# Side-chain changes in a minibinder against a HIT domain-containing protein

The binder covered a surface of the target, a HIT domain-containing protein, made up of β-strands, their adjoining loops and nearby helical segments. The starting 72-residue minibinder met this surface with its own strands, its loops and part of a helix. Nothing was measured: all structures and outcomes were computed predictions.

Target sequence: MIKNGENQYFVKELETGYVVLGDHQYFKGYTIFLCKQHKSELFELENSFKLKFLEEMSLVGEAVYKAFDAEKINYELLGNGDSHLHWRLFPMIAGDIENYGNKGKGPVWCYPMELMYSDSNRPSTTELNALKEKLKTEINKF

Starting binder sequence: VNFSRAIVERGEAIAREVARELLRELGESDSELENAEIEIDYYSLSDYTEGGVLILIFIRFKGEEYVFYRQV

Backbone model:
Amino acid sequence: MIKNGENQYFVKELETGYVVLGDHQYFKGYTIFLCKQHKSELFELENSFKLKFLEEMSLVGEAVYKAFDAEKINYELLGNGDSHLHWRLFPMIAGDIENYGNKGKGPVWCYPMELMYSDSNRPSTTELNALKEKLKTEINKF
Amino acid sequence: VNFSRAIVERGEAIAREVARELLRELGESDSELENAEIEIDYYSLSDYTEGGVLILIFIRFKGEEYVFYRQV
């Protein structure tokens, strides 16, 4: 049986998507949910799959919220670059973007990308494994 | 944003190898590769750099669809 490849950021396979941690963890618990159908827009999905995909995205969001003690999740469904369906989930905590947008209460993109994606925010293997286990524990409760 | 030609070429090479492995597991010859339909979705792990790129590989062969992920 052919298997999926090794990927250190992989957390869990769900019915409609793959749960993967982002490779930069300034917003600790930053997670990506990749759609298991080759589609670019939500309305292209068959209705039953679409409803399950949205349900699973919401469950992943709840798991991220709980695993990383977020005060708010920022959900992104953007497609100008990566054009196929995926969600980016950013767990936000007070102070994370204090000097940016709306006195630190703006959306996640108010934080400079070059800072968020700096090499200093790449987790070590040990840190990454701990993040994965925390998230997987919460996902498994559903 | 556009993925570099190098990233796209590596993704295509990876997908082709995954398809060969799939065919082997199905008991098919390498010549059947021309009868497999391959689609690739590219995802950046960051919105800012191409350093961490994942792909989903969709292979349709003899009426079945197979889905795999790989890092580029």
């Amino acid at each position: 049986m052919i298997k999926n490849g090794e990927n250190q950021y992989f957390v869990k396979e769900l019915e409609t998507g793959y749960v993967v941690l982002g490779d930069h963890q300034y917003f600790k618990g930053y997670t990506i949910f990749l759609c298991k159908q080759h589609k670019s827009e939500l309305f292209e999905l068959e209705n039953s799959f679409k409803l399950k995909f949205l349900e699973e995205m919401s469950l992943v969001g709840e798991a991220v919220y709980k695993a990383f003690d977020a005060e708010k999740i920022n959900y992104e469904l953007l497609g100008n670059g990566d054009s196929h369906l995926h969600w980016r989930l950013f767990p936000m905590i007070a102070g994370d973007i204090e000097n940016y947008g709306n006195k630190g209460k703006g959306p996640v993109w108010c934080y400079p990308m070059e800072l968020m994606y700096s090499d200093s925010n790449r987790p070590s293997t040990t840190e990454l494994n701990a993040l994965k286990e925390k998230l997987k524990t919460e996902i498994n409760k559903f | 944003v556009n993925f570099s030609r190098a990233i796209v070429e590596r993704g295509e090479a990876i997908a082709r190898e995954v398809a060969r492995e799939l065919l082997r597991e199905l008991g098919e010859s390498d010549s059947e590769l021309e009868n497999a339909e391959i689609e690739i979705d590219y995802y950046s792990l960051s919105d800012y750099t191409e350093g961490g790129v994942l792909i989903l590989i969709f292979i349709r062969f003899k009426g079945e669809e197979y889905v795999f992920y790989r890092q580029v």

A script chose the changes, and each design was compared with the best so far, called the incumbent. Changed residues always belong to the binder, and their contact partners to the target.

## 1. p.Asp41Glu + p.Tyr69Phe

Asp41, in the first strand, hydrogen-bonded to target His38 and His84, while Tyr69, in the third, lay against Asn4, Asn7, Phe10 and Tyr18. The variant was predicted to associate less readily than the incumbent. It could not be placed reliably on the target, and the effects of the longer acid and the missing hydroxyl could not be separated.

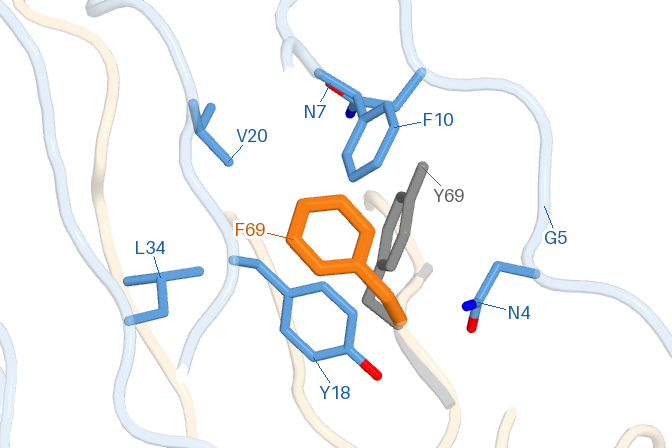
p.Tyr69Phe overlaid on the earlier complex near target Asn4, Phe10 and Tyr18, with the old side chain gray, the new one orange and target residues blue. The close-ups each come from a single predicted structure, whose polar contacts are dashed; the text goes by what most predictions agree on, which may be fewer bonds.

## 2. p.Glu25Tyr + p.Leu45His

Helical Glu25 touched target Met1 and Ile2, and loop residue Leu45 rested on Tyr9 and Asp23. Predicted binding was probably looser than the incumbent's. No dependable arrangement emerged; a polar imidazole may suit the leucine's site poorly, but neither change was tested alone.

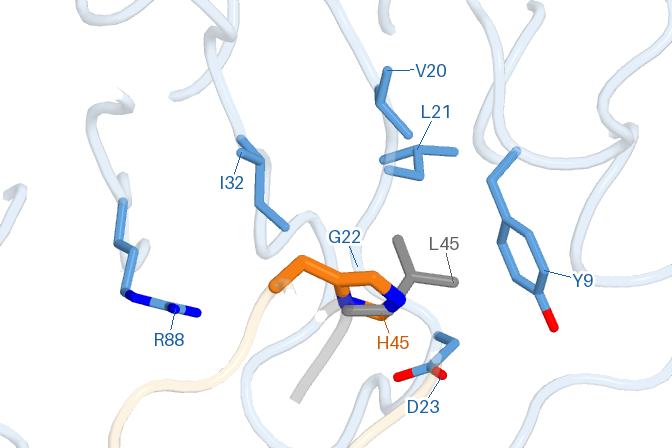
p.Leu45His beside target Tyr9, Asp23 and Ile32.

## 3. p.Glu25Leu

Besides its packing, Glu25 made a hydrogen bond to the backbone of target Met1. Under p.Glu25Leu, computed binding was worse. The new contacts were uncertain, although leucine's lack of a polar group may have mattered.

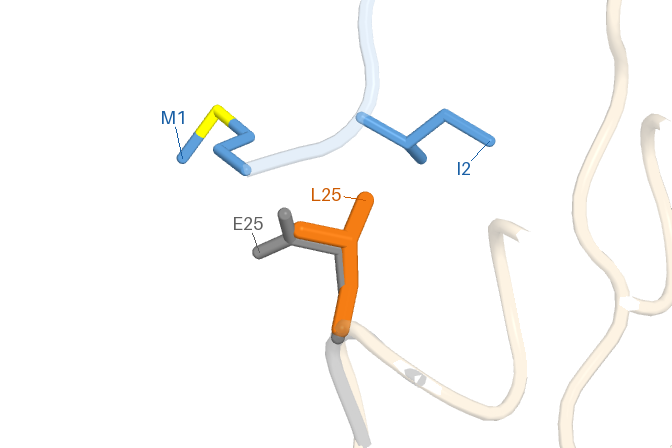
p.Glu25Leu overlaid on the earlier complex near target Met1 and Ile2.

## 4. p.Leu22Gly

Leu22, in the same helix, leaned on target Ile2. When the change was modeled, the complex was destabilized. Its geometry was unresolved, but glycine removes a hydrophobic side chain and tends to weaken helices, either of which could have contributed.

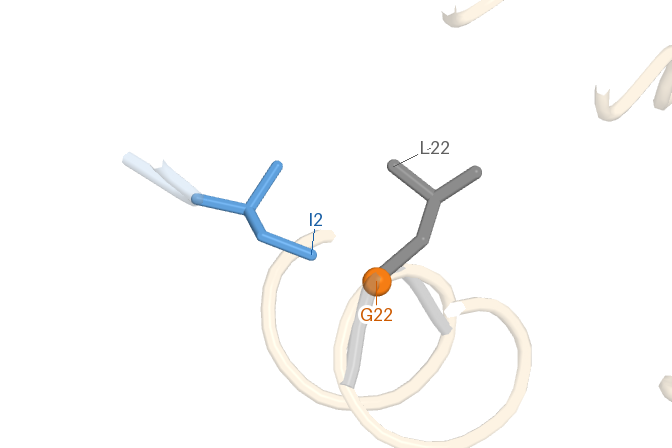
p.Leu22Gly overlaid on the earlier complex next to target Ile2.

## 5. p.Asp41Leu + p.Tyr43Lys

Asp41 bonded to target His38 and His84, and its strand neighbor Tyr43 lay against Leu34, His84 and His86. With both changes in place, the modeled binder plausibly bound worse. It had no well-defined position. Losing the aspartate's hydrogen bonds or bringing a charge near Leu34 could each have been costly.

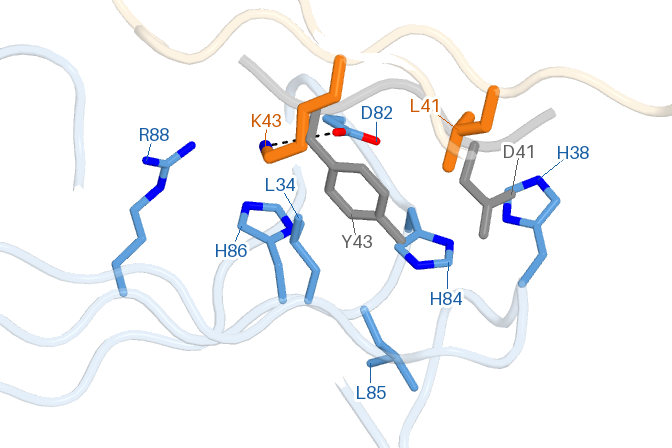
p.Asp41Leu + p.Tyr43Lys among target Leu34, His38, His84 and His86.

## 6. p.Ser46Ile + p.Asp47Ala

Both loop residues touched target Tyr117, and Asp47 also formed a salt bridge with Arg88. The variant was dropped, being predicted to bind worse. Without a trustworthy complex, added bulk at position 46 could not be distinguished from lost charge at 47.

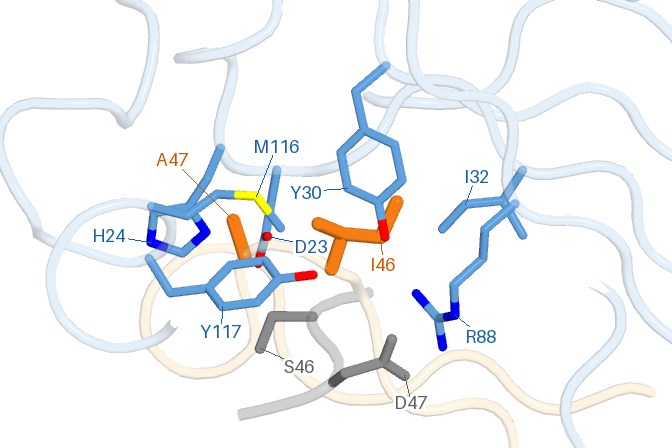
p.Ser46Ile + p.Asp47Ala overlaid on the earlier complex near target Asp23, Arg88 and Tyr117.

## 7. p.Arg70Thr

Arg70, in the third strand, hydrogen-bonded to the backbone of target Lys3 and touched Asn4 and Gly5. The variant was expected to associate less readily than the incumbent. Its contacts could not be assigned, but threonine may have been too short to reach that backbone.

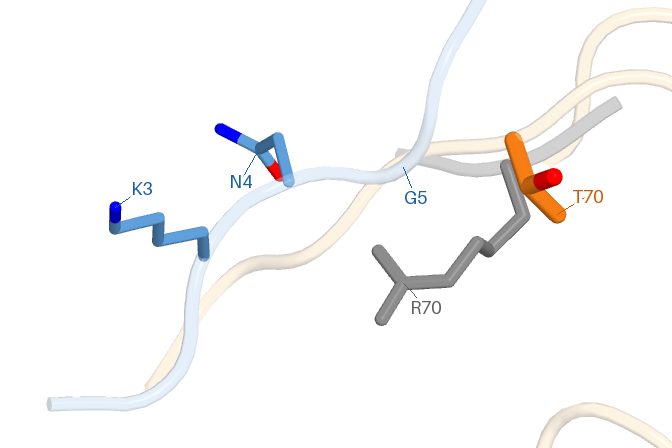
p.Arg70Thr overlaid on the earlier complex beside target Lys3, Asn4 and Gly5.

## 8. p.Val1His + p.Leu56Val

N-terminal Val1 touched target Gly81, and Leu56, in the second strand, sat against Tyr18 and Leu34. The computed complex was probably looser, so the starting design remained the incumbent. Placement was uncertain; a shorter residue 56 might cover this hydrophobic patch less well, though His1 could also have been responsible.

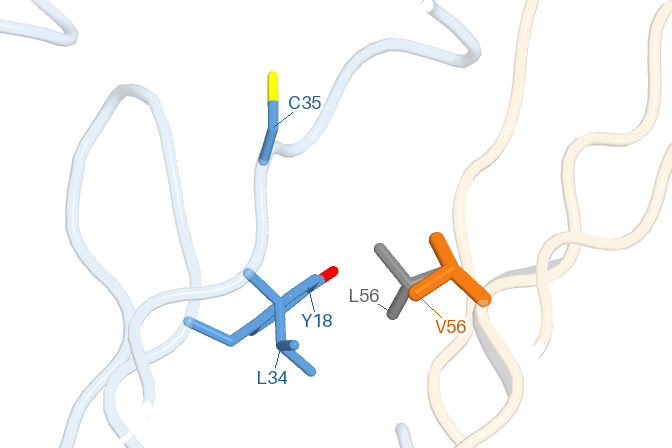
p.Leu56Val overlaid on the earlier complex near target Tyr18, Leu34 and Cys35.

## 9. p.Leu54Gln

Leu54, in the second strand, made a nonpolar contact with target Val20. Under p.Leu54Gln, predicted binding was far better, and this design became the incumbent. Gln54 hydrogen-bonded to target Asn7, suggesting that the site rewarded an amide able to reach that polar loop. Elsewhere, binder Tyr43 exchanged contact with His84 for Ile32 and Asp82.

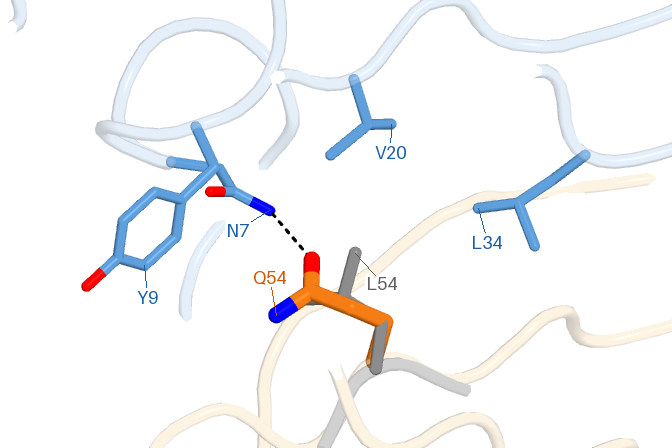
p.Leu54Gln among target Asn7, Tyr9, Val20 and Leu34.

## 10. p.Phe58Asn + p.Phe68Val

Phe58, in the second strand, spanned target Lys36, Gln37, His38 and His84, whereas Phe68, in the third, only grazed Tyr18. When these changes were modeled, the complex was strongly destabilized. No reliable interface remained. Loss of the broad Phe58 contact was a reasonable explanation, although it was not isolated.

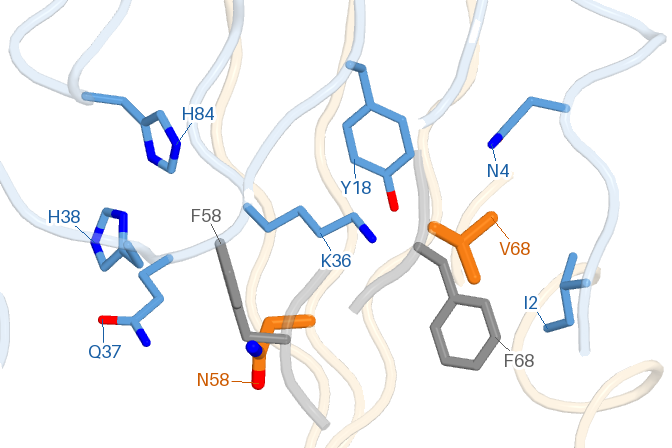
p.Phe58Asn + p.Phe68Val with target Tyr18, Lys36, Gln37, His38 and His84.

## 11. p.Val67Trp + p.Tyr69Glu

In the incumbent's third strand, Val67 touched target Tyr18 and Lys36, and Tyr69 touched Asn4, Phe10, Tyr18, Val20 and Leu34. With both replaced, the modeled binder plausibly bound far worse. Its position was indeterminate. A carboxylate facing a largely hydrophobic patch, or crowding by tryptophan, may have been the cause.

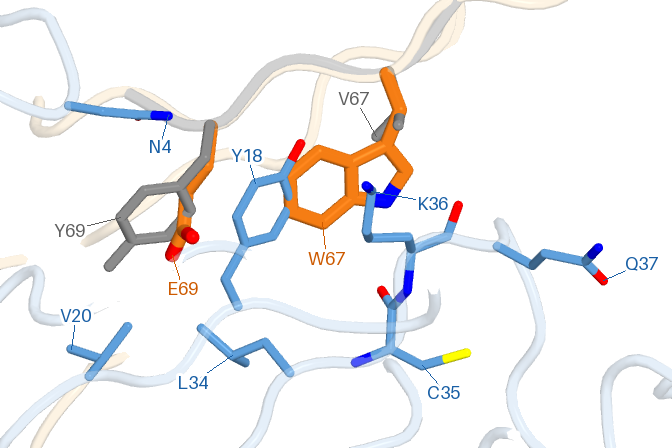
p.Val67Trp + p.Tyr69Glu overlaid on the earlier complex near target Tyr18, Val20, Leu34 and Lys36.

## 12. p.Phe3Tyr + p.Tyr69Leu

Phe3, in the N-terminal loop, scarcely reached target Asp82, while Tyr69 covered the patch around Tyr18. The variant was predicted to bind better and was kept as the incumbent. Tyr3 lay against Asp82 and hydrogen-bonded to it, and Leu69 retained contact with Tyr18. Binder Gln71 gained a bond to the Gln8 backbone, while binder Tyr48 left Met113, Glu114 and Tyr117. The added hydroxyl may have helped, but neither change could be credited alone.

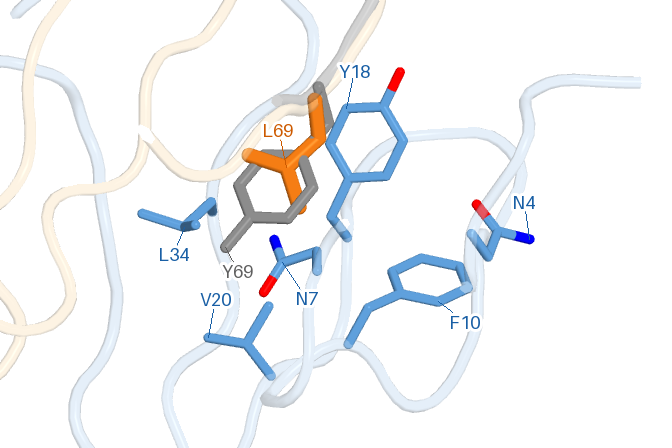
p.Tyr69Leu among target Phe10, Tyr18, Val20 and Leu34.

## 13. p.Tyr3Glu + p.Tyr48Leu

Tyr3 bonded to target Asp82, and loop residue Tyr48 now only brushed Gly81. The variant was predicted to associate about as readily as the incumbent, which was retained. Glu3 put a negative charge near Asp82, whereas Leu48 settled against Met113, Glu114 and Tyr117, and binder Asp47 regained its Arg88 salt bridge. Losses and gains may have canceled.

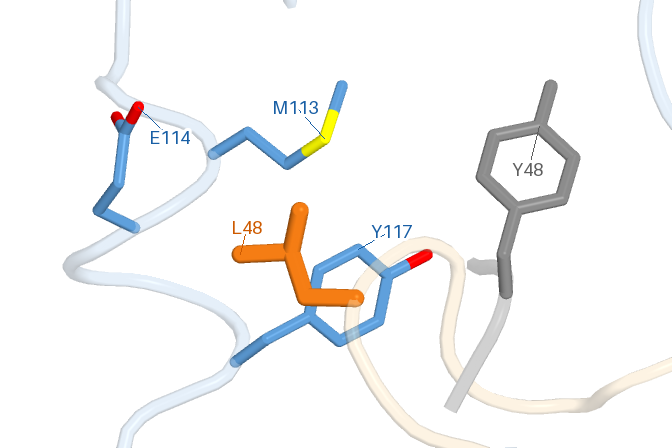
p.Tyr48Leu near target Met113, Glu114 and Tyr117, with the previous binder overlaid on the new complex.

## 14. p.Gln54Asn

Gln54 hydrogen-bonded to target Asn7, and the change shortened it by one methylene. Predicted binding was probably much looser, and the incumbent stayed. Asn54 still bonded to Asn7, and contacts elsewhere were both gained and lost, so they did not readily explain the large decline. Together with design 9, this suggested that both length and polarity mattered here.

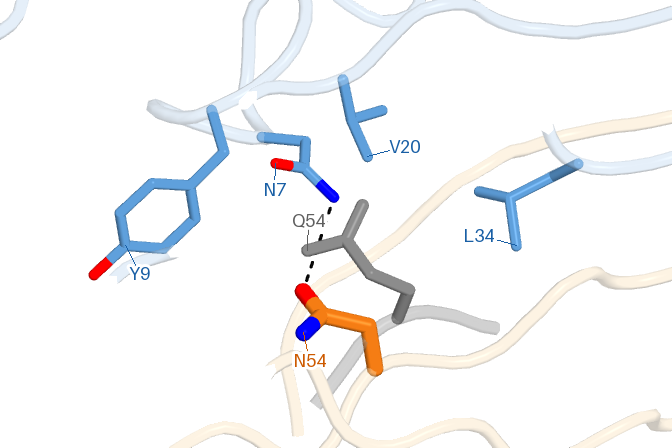
p.Gln54Asn among target Asn7, Tyr9, Val20 and Leu34.

## 15. p.Val1Arg + p.Tyr43Ile

Val1 touched target Gly81, and Tyr43 contacted Ile32, Leu34, Asp82 and His86. Under these changes, computed binding was better, and both were carried forward. Arg1 formed a salt bridge with Asp82 and a backbone hydrogen bond with Gly81, despite lying near the positive target Arg88. Ile43 fitted against Leu34, His84 and His86. Charge pairing, a compact strand-favoring side chain, or both could account for the gain.

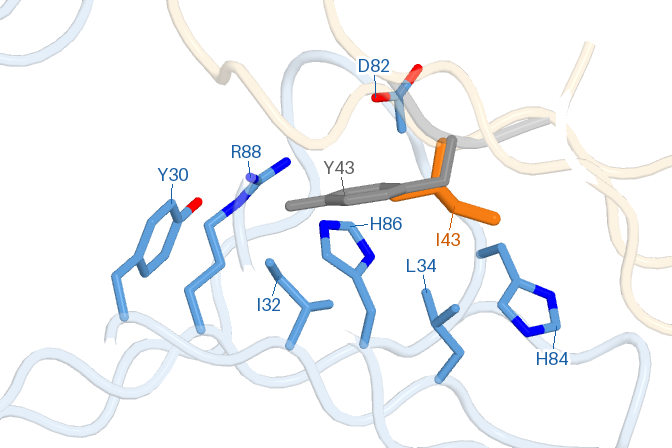
p.Tyr43Ile among target Ile32, Leu34, His84 and His86.

## 16. p.Asp47Gly

Asp47 paired with target Arg88 and bonded through its backbone to Tyr117, but lay near the negative Glu76. When glycine was modeled, complex stability was essentially unaffected, and the incumbent was retained. Gly47 kept the backbone bond. Relief of repulsion may have offset the lost salt bridge.

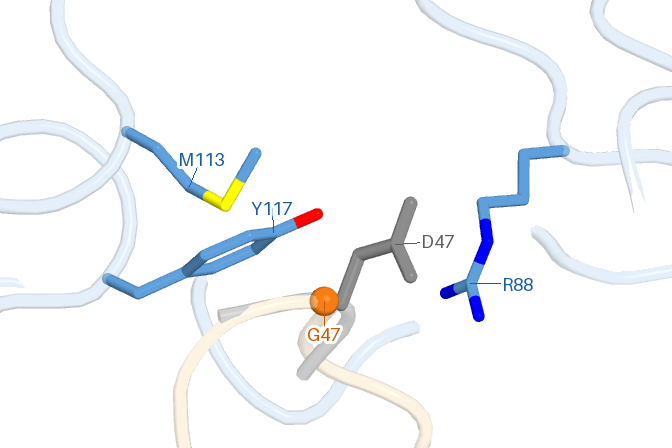
p.Asp47Gly beside target Arg88, Met113 and Tyr117.

## Final design and what the predictions favored

The best design carried p.Val1Arg + p.Phe3Tyr + p.Tyr43Ile + p.Leu54Gln + p.Tyr69Leu. It was predicted to bind far better than the start, with a confidently modeled interface.

Final binder sequence: RNYSRAIVERGEAIAREVARELLRELGESDSELENAEIEIDYISLSDYTEGGVQILIFIRFKGEEYVFLRQV

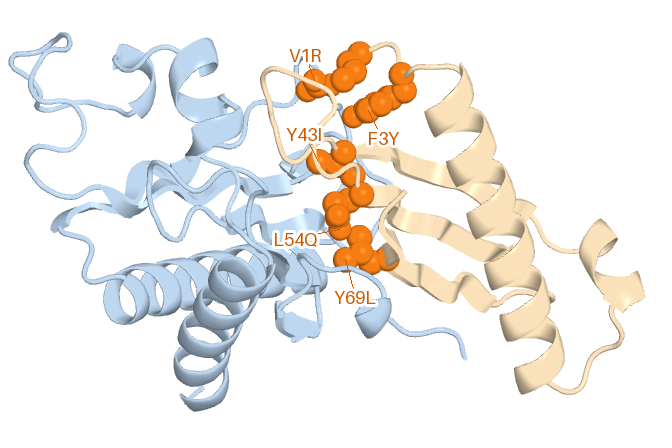
The final complex, with the target pale blue, the binder pale orange and side chains differing from the start as orange spheres.

The predictions favored a hydrophobic strand face, with binder Ile43, Leu56 and Leu69 over the patch around target Tyr18 and Leu34, Val67 beside Lys36, and aromatic Phe58 across Lys36 to His38. Around it they favored matched polar groups. The clearest was glutamine at position 54, facing target Asn7. Binder Arg1 and Tyr3 at target Asp82, and binder Asp41 at His38 and His84, were supported only by paired changes. Binder loop residues 44 to 47 supplied backbone hydrogen bonds, and the side chain at 47 appeared dispensable in the final design.

Single changes argued against leucine or asparagine at 54 and, in the starting design, against glycine at 22, leucine at 25 and threonine at 70. Less certainly, the predictions disfavored charged residues at 43 or 69 and smaller side chains at 56 or 58.